# Substitutions in a minibinder against a But2 domain protein

We begin with a helical minibinder of 63 residues that has no settled position on its target, the ubiquitin 3 binding protein But2 C-terminal domain-containing protein from Dothideomycetes. Every complex here is modelled, and every outcome is a prediction rather than a measurement.

Target sequence: MHLSTILSTTALVAVASAAPTTGAAPLAPRSCSVAFPSTIVSLDQKAPTTASGKTLKIRTSQDQGGNGREAMEIAFTDIPANAYGCQLELYLPAGTAVTNSGSSQVNTYLLNGDISAQDTWMKAPAKGSLFGTTNVYADPKQPTKIVVNSLQCKPKLNFRVEIASQTEWGVMAFAQQNPPSTQPVGYRMTYNC

Starting design: QDDDRDRRRKLQQIIDLLREARKQGVAEDAIEIVLDLADRGDDNRNLDRVIAAAQNQLNIAQQ

Each substitution is made in the current lead, the best binder so far, and judged against it.

## L37→F

Binder L37 lies in helix 2, with no reliable contacts. Does a larger, aromatic side chain reduce binding?

Yes, it is predicted to. Neither design docks convincingly, so contacts cannot tell us why.

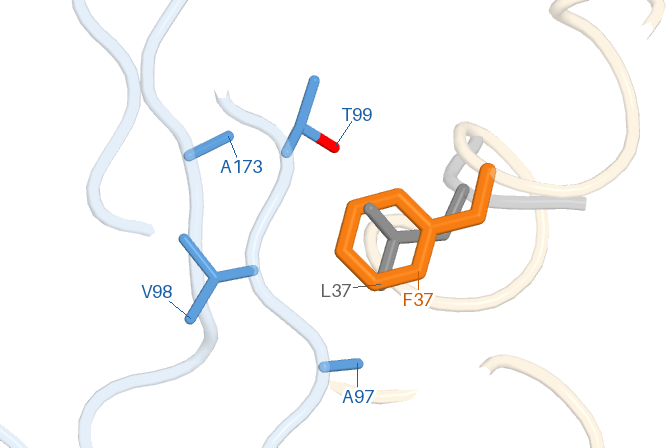
L37→F near target A97, V98, T99 and A173, with the old binder laid onto the new pose (old side chain gray, new orange, target residues blue). In every panel, a dashed line is a polar contact in that particular model; a bond that most other predictions lack is treated as absent in the text.

## R40→N

Binder R40, also in helix 2, has no assignable partner. Is binding diminished when it becomes a short, neutral asparagine?

Yes, predicted binding is diminished. The placement stays uncertain, as does the cause.

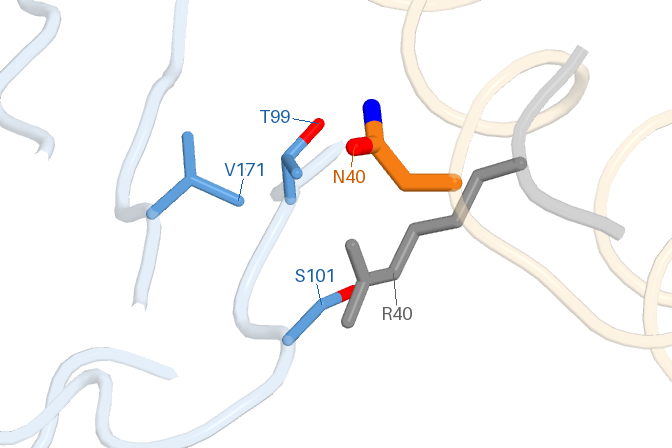
R40→N near target T99, S101 and V171, with the old binder laid onto the new pose.

## R40→Q

Glutamine removes the same charge but keeps more reach. Which binds more strongly, this design or the current lead?

The lead is expected to. The longer amide brings no definite pose either.

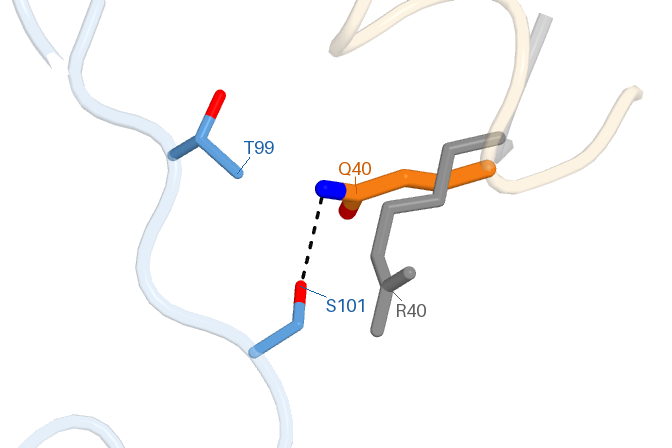
R40→Q near target T99 and S101, with the old binder laid onto the new pose.

## D42→E

Binder D42 sits in a loop, its contacts unknown. Is an acid one carbon longer worth pursuing?

No, it is predicted to bind worse. With no dependable interface to explain that, we keep the starting design.

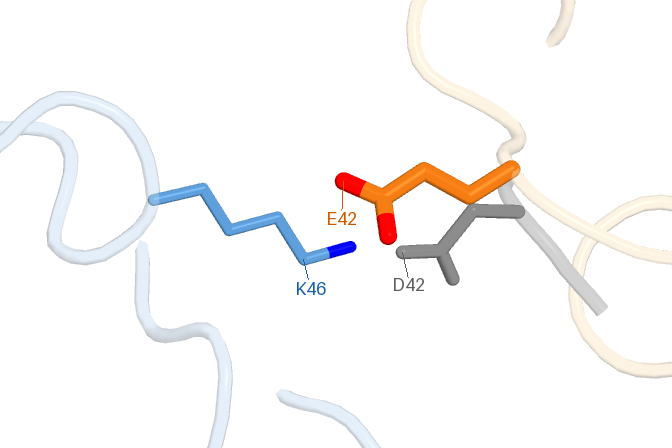
D42→E near target K46.

## A52→Q

Binder A52 lies in helix 3, without an established partner. Does a longer, polar glutamine reduce binding?

No, it increases predicted binding, and the binder now takes a defined pose. Yet Q52 makes no lasting contact with the target, so its effect may be indirect, perhaps through the binder's own helices. This design becomes the current lead.

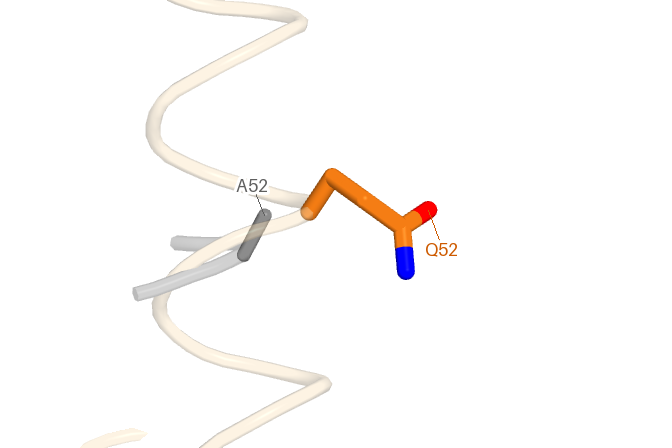
A52→Q, with no target residue close enough to draw.

## D42→V

In the docked lead, binder D42 lies near target D63, another negative charge. Is binding diminished with an uncharged valine?

Yes, predicted binding is greatly diminished, and the pose becomes uncertain. Since glutamate also fared worse, aspartate may support the loop's shape, outweighing any repulsion.

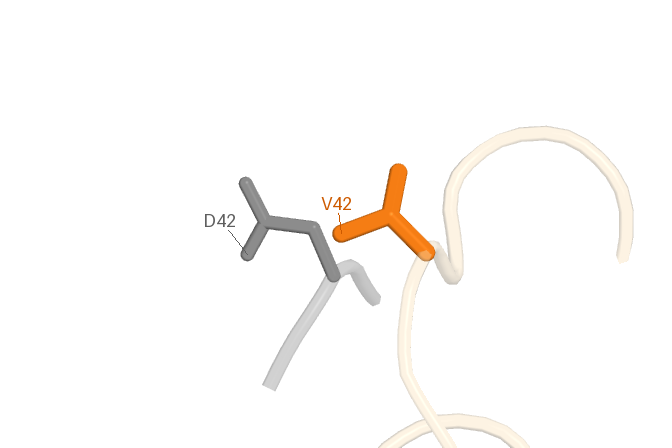
D42→V, with no target residue close enough to draw.

## R40→N again

Binder R40 now forms salt bridges with target D44 and E70 and a hydrogen bond to the backbone of G68. It rests against E70 and, despite their like charges, K46, to which its own backbone hydrogen-bonds. Which binds more strongly, the asparagine design or the current lead?

The lead, by a wide predicted margin. The variant has no clear pose, probably because asparagine lacks both the charge and the length to engage the two acids.

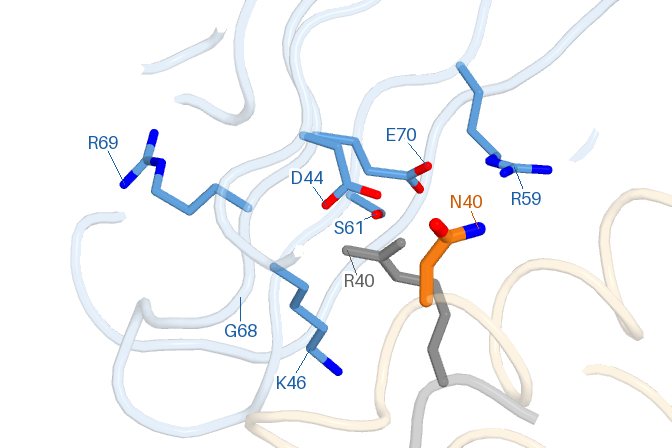
R40→N laid onto the earlier pose, with target D44, K46, R59, S61, G68, R69 and E70.

## L37→E

Binder L37 now leans on V171, in a target strand. Is glutamate worth pursuing here?

No, it is predicted to bind far worse, and the docking is no longer reliable. Burying a charge against valine would cost it water without offering a partner, which may explain the loss.

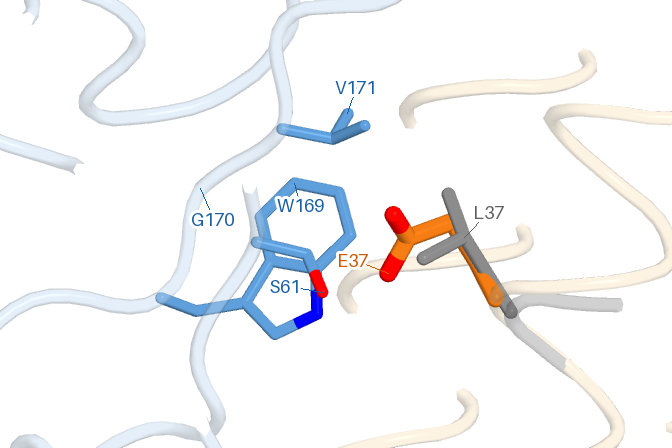
L37→E laid onto the earlier pose, with target S61, W169, G170 and V171.

## D36→N

Binder D36, in helix 2, forms a salt bridge with target R59. Does asparagine, similar in shape but neutral, reduce binding?

Yes, predicted binding drops sharply, leaving no settled pose. Because size hardly changes, the negative charge is probably what matters.

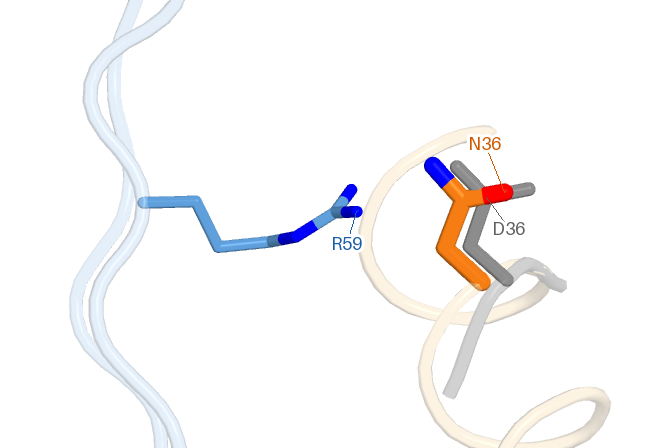
D36→N laid onto the earlier pose, with target R59.

## R40→W

Recall that binder R40 bridges target D44 and E70. Is binding diminished with tryptophan, which offers a broad packing surface?

Yes, severely in the prediction, and the binder loses its defined position. Bulk apparently cannot replace a flexible, positively charged side chain, just as the neutral amides could not.

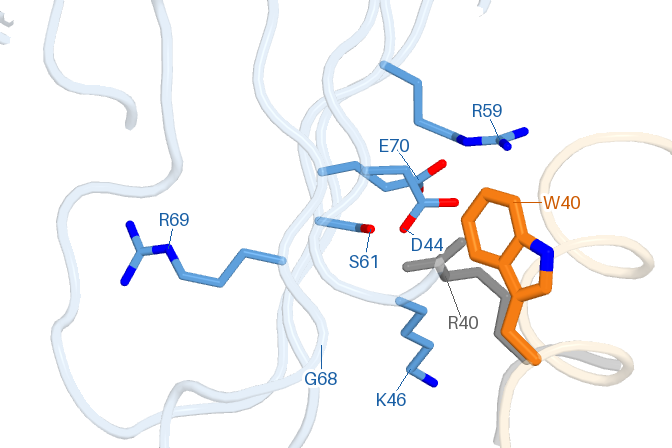
R40→W laid onto the earlier pose, with target D44, K46, R59, S61, G68, R69 and E70.

## A30→I

Binder A30, in helix 2, only grazes target T99. With isoleucine adding hydrophobic bulk, which binds more strongly, this design or the current lead?

The lead is predicted to be far stronger. The variant cannot be placed reliably, perhaps because a branched side chain crowds the interface or the binder's own fold.

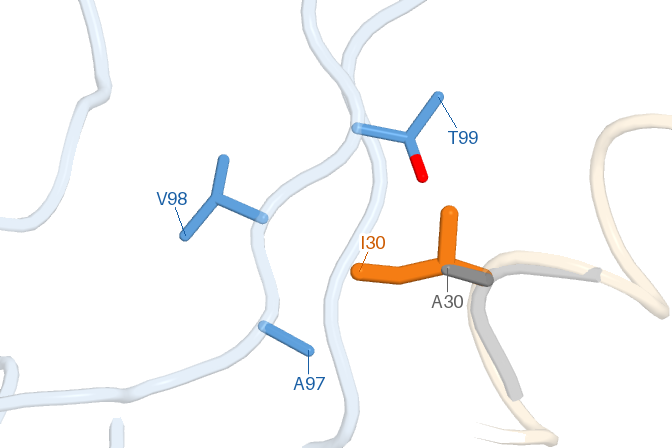
A30→I laid onto the earlier pose, with target A97, V98 and T99.

## V50→A

Binder V50, in helix 3, just brushes target W169. Is trimming it to alanine worth pursuing?

No, computed binding is far worse, with no convincing pose. So light a contact hardly explains this; valine may also help hold the binder's helices together.

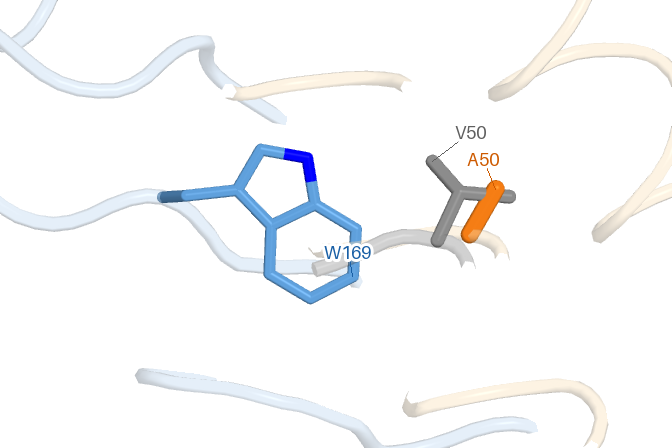
V50→A laid onto the earlier pose, with target W169.

## I33→Q

Binder I33, in helix 2, sits against the target's strand residues T99 and A173. Does polar glutamine reduce binding?

Yes, it reduces predicted binding. The pose shifts, with Q33 hydrogen-bonding to the backbones of target A97 and F174 and resting on F174. Binder D36 trades its salt bridge with target R59 for one with K57, while its backbone hydrogen-bonds to R59, and binder D39 forms a salt bridge with R59. Binder D42 and N46 draw away from target D63.

The new polar contacts apparently do not repay the loss of the original nonpolar fit.

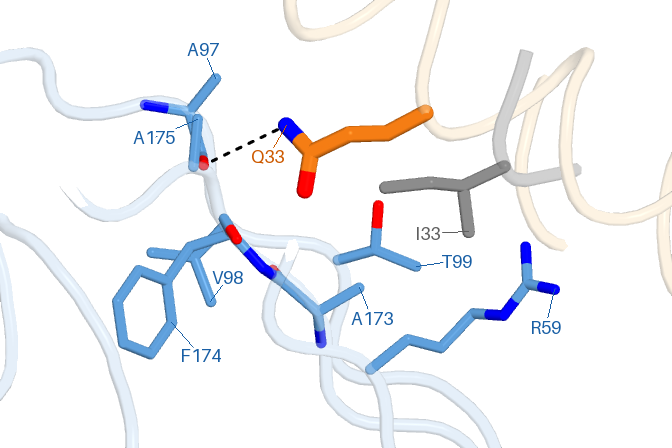
I33→Q with target R59, A97, V98, T99, A173, F174 and A175.

## N56→K

Binder N56, in helix 3, scarcely reaches target S101. Is binding diminished with a longer, positively charged lysine?

No, predicted binding is greatly enhanced. K56 hydrogen-bonds to both the backbone and the side chain of target N100. Elsewhere, binder V50 settles against target W169, and binder D42 is no longer close to target D63.

Lysine's reach probably secures this part of helix 3, though the adjustments elsewhere may contribute. This design, carrying Q52 and K56, becomes the current lead.

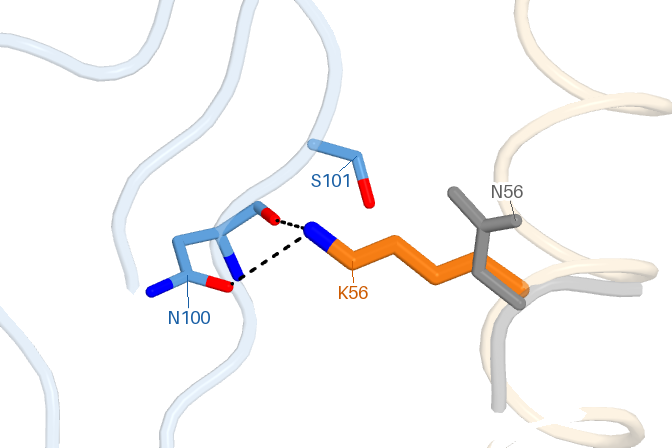
N56→K with target N100 and S101.

## L37→F again

In this lead, binder L37 nestles against both target W169 and V171. Which binds more strongly, a design with phenylalanine there or the current lead?

The lead, by a large computed margin, and the variant has no trustworthy pose. Phenylalanine has now lost in two backgrounds and glutamate in one, suggesting that the site needs leucine's shape as well as its hydrophobicity.

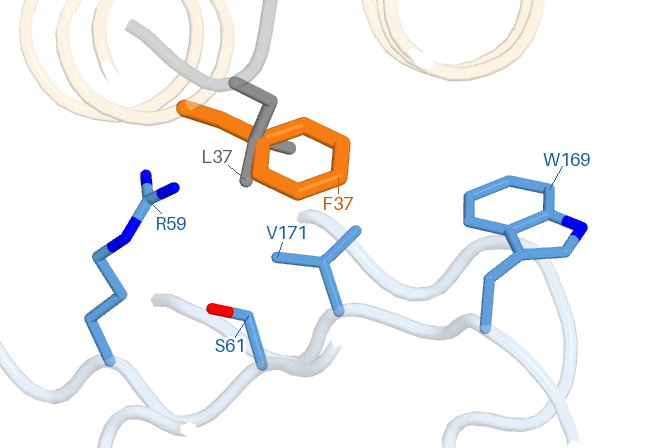
L37→F with target R59, S61, W169 and V171.

## N46→G

Binder N46, in helix 3, lies against target D63 and W169 and hydrogen-bonds to the backbone of Q64. Is glycine, with no side chain, worth pursuing?

No, it is expected to bind far worse. G46 keeps no stable target contact, and binder V50 comes off W169, although binder E32 gains a salt bridge with target K57. Lost contacts with these target loops are the likely cause, and glycine may also loosen the helix.

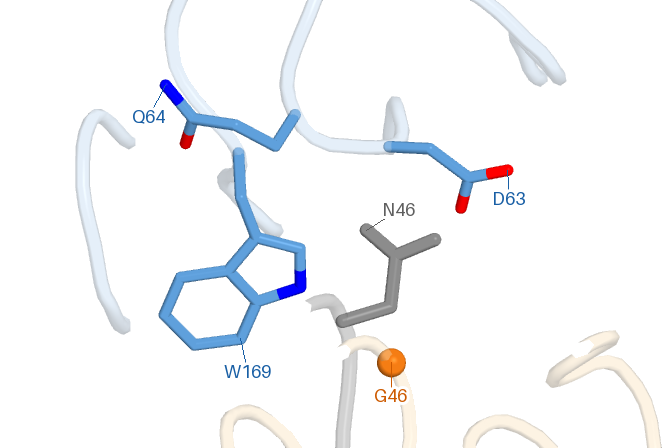
N46→G with target D63, Q64 and W169.

## What this target wants

The best design overall is A52→Q + N56→K, with a confidently modelled interface and far better predicted binding than the start.

Final sequence: QDDDRDRRRKLQQIIDLLREARKQGVAEDAIEIVLDLADRGDDNRNLDRVIQAAQKQLNIAQQ

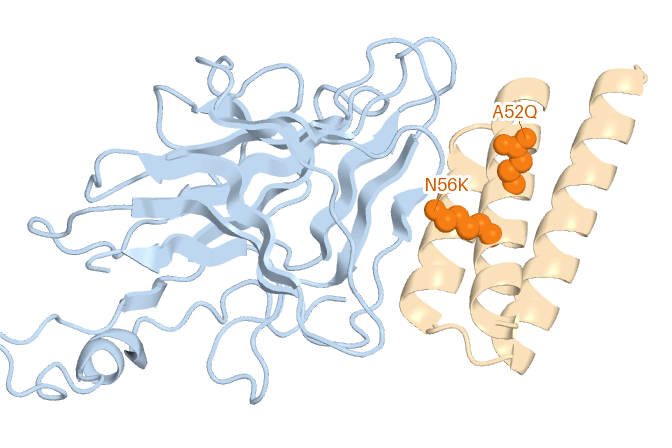
The whole final complex, target pale blue and binder pale orange, with the side chains from A52→Q + N56→K as orange spheres.

On binder helix 2, the predictions favor aliphatic side chains alongside matched charges. I33 covers target T99 and A173, and L37 fits against target W169 and V171. Position 36 favors an acid for target R59, and position 40 an arginine for target D44 and E70.

On helix 3, binder N46, R49, V50 and A53 gather around target W169, with N46 and R49 also hydrogen-bonding to target Q64, though R49 and A53 are untested by substitution. The predictions favor lysine at 56 to reach target N100, and glutamine at 52 despite its lack of a steady contact.

They disfavor neutralizing binder D36 or R40, putting polar groups at 33 or 37, enlarging A30 or L37, and trimming N46 or V50. They also favor keeping the loop's D42, a reminder that a residue can matter without making a helpful contact with the target.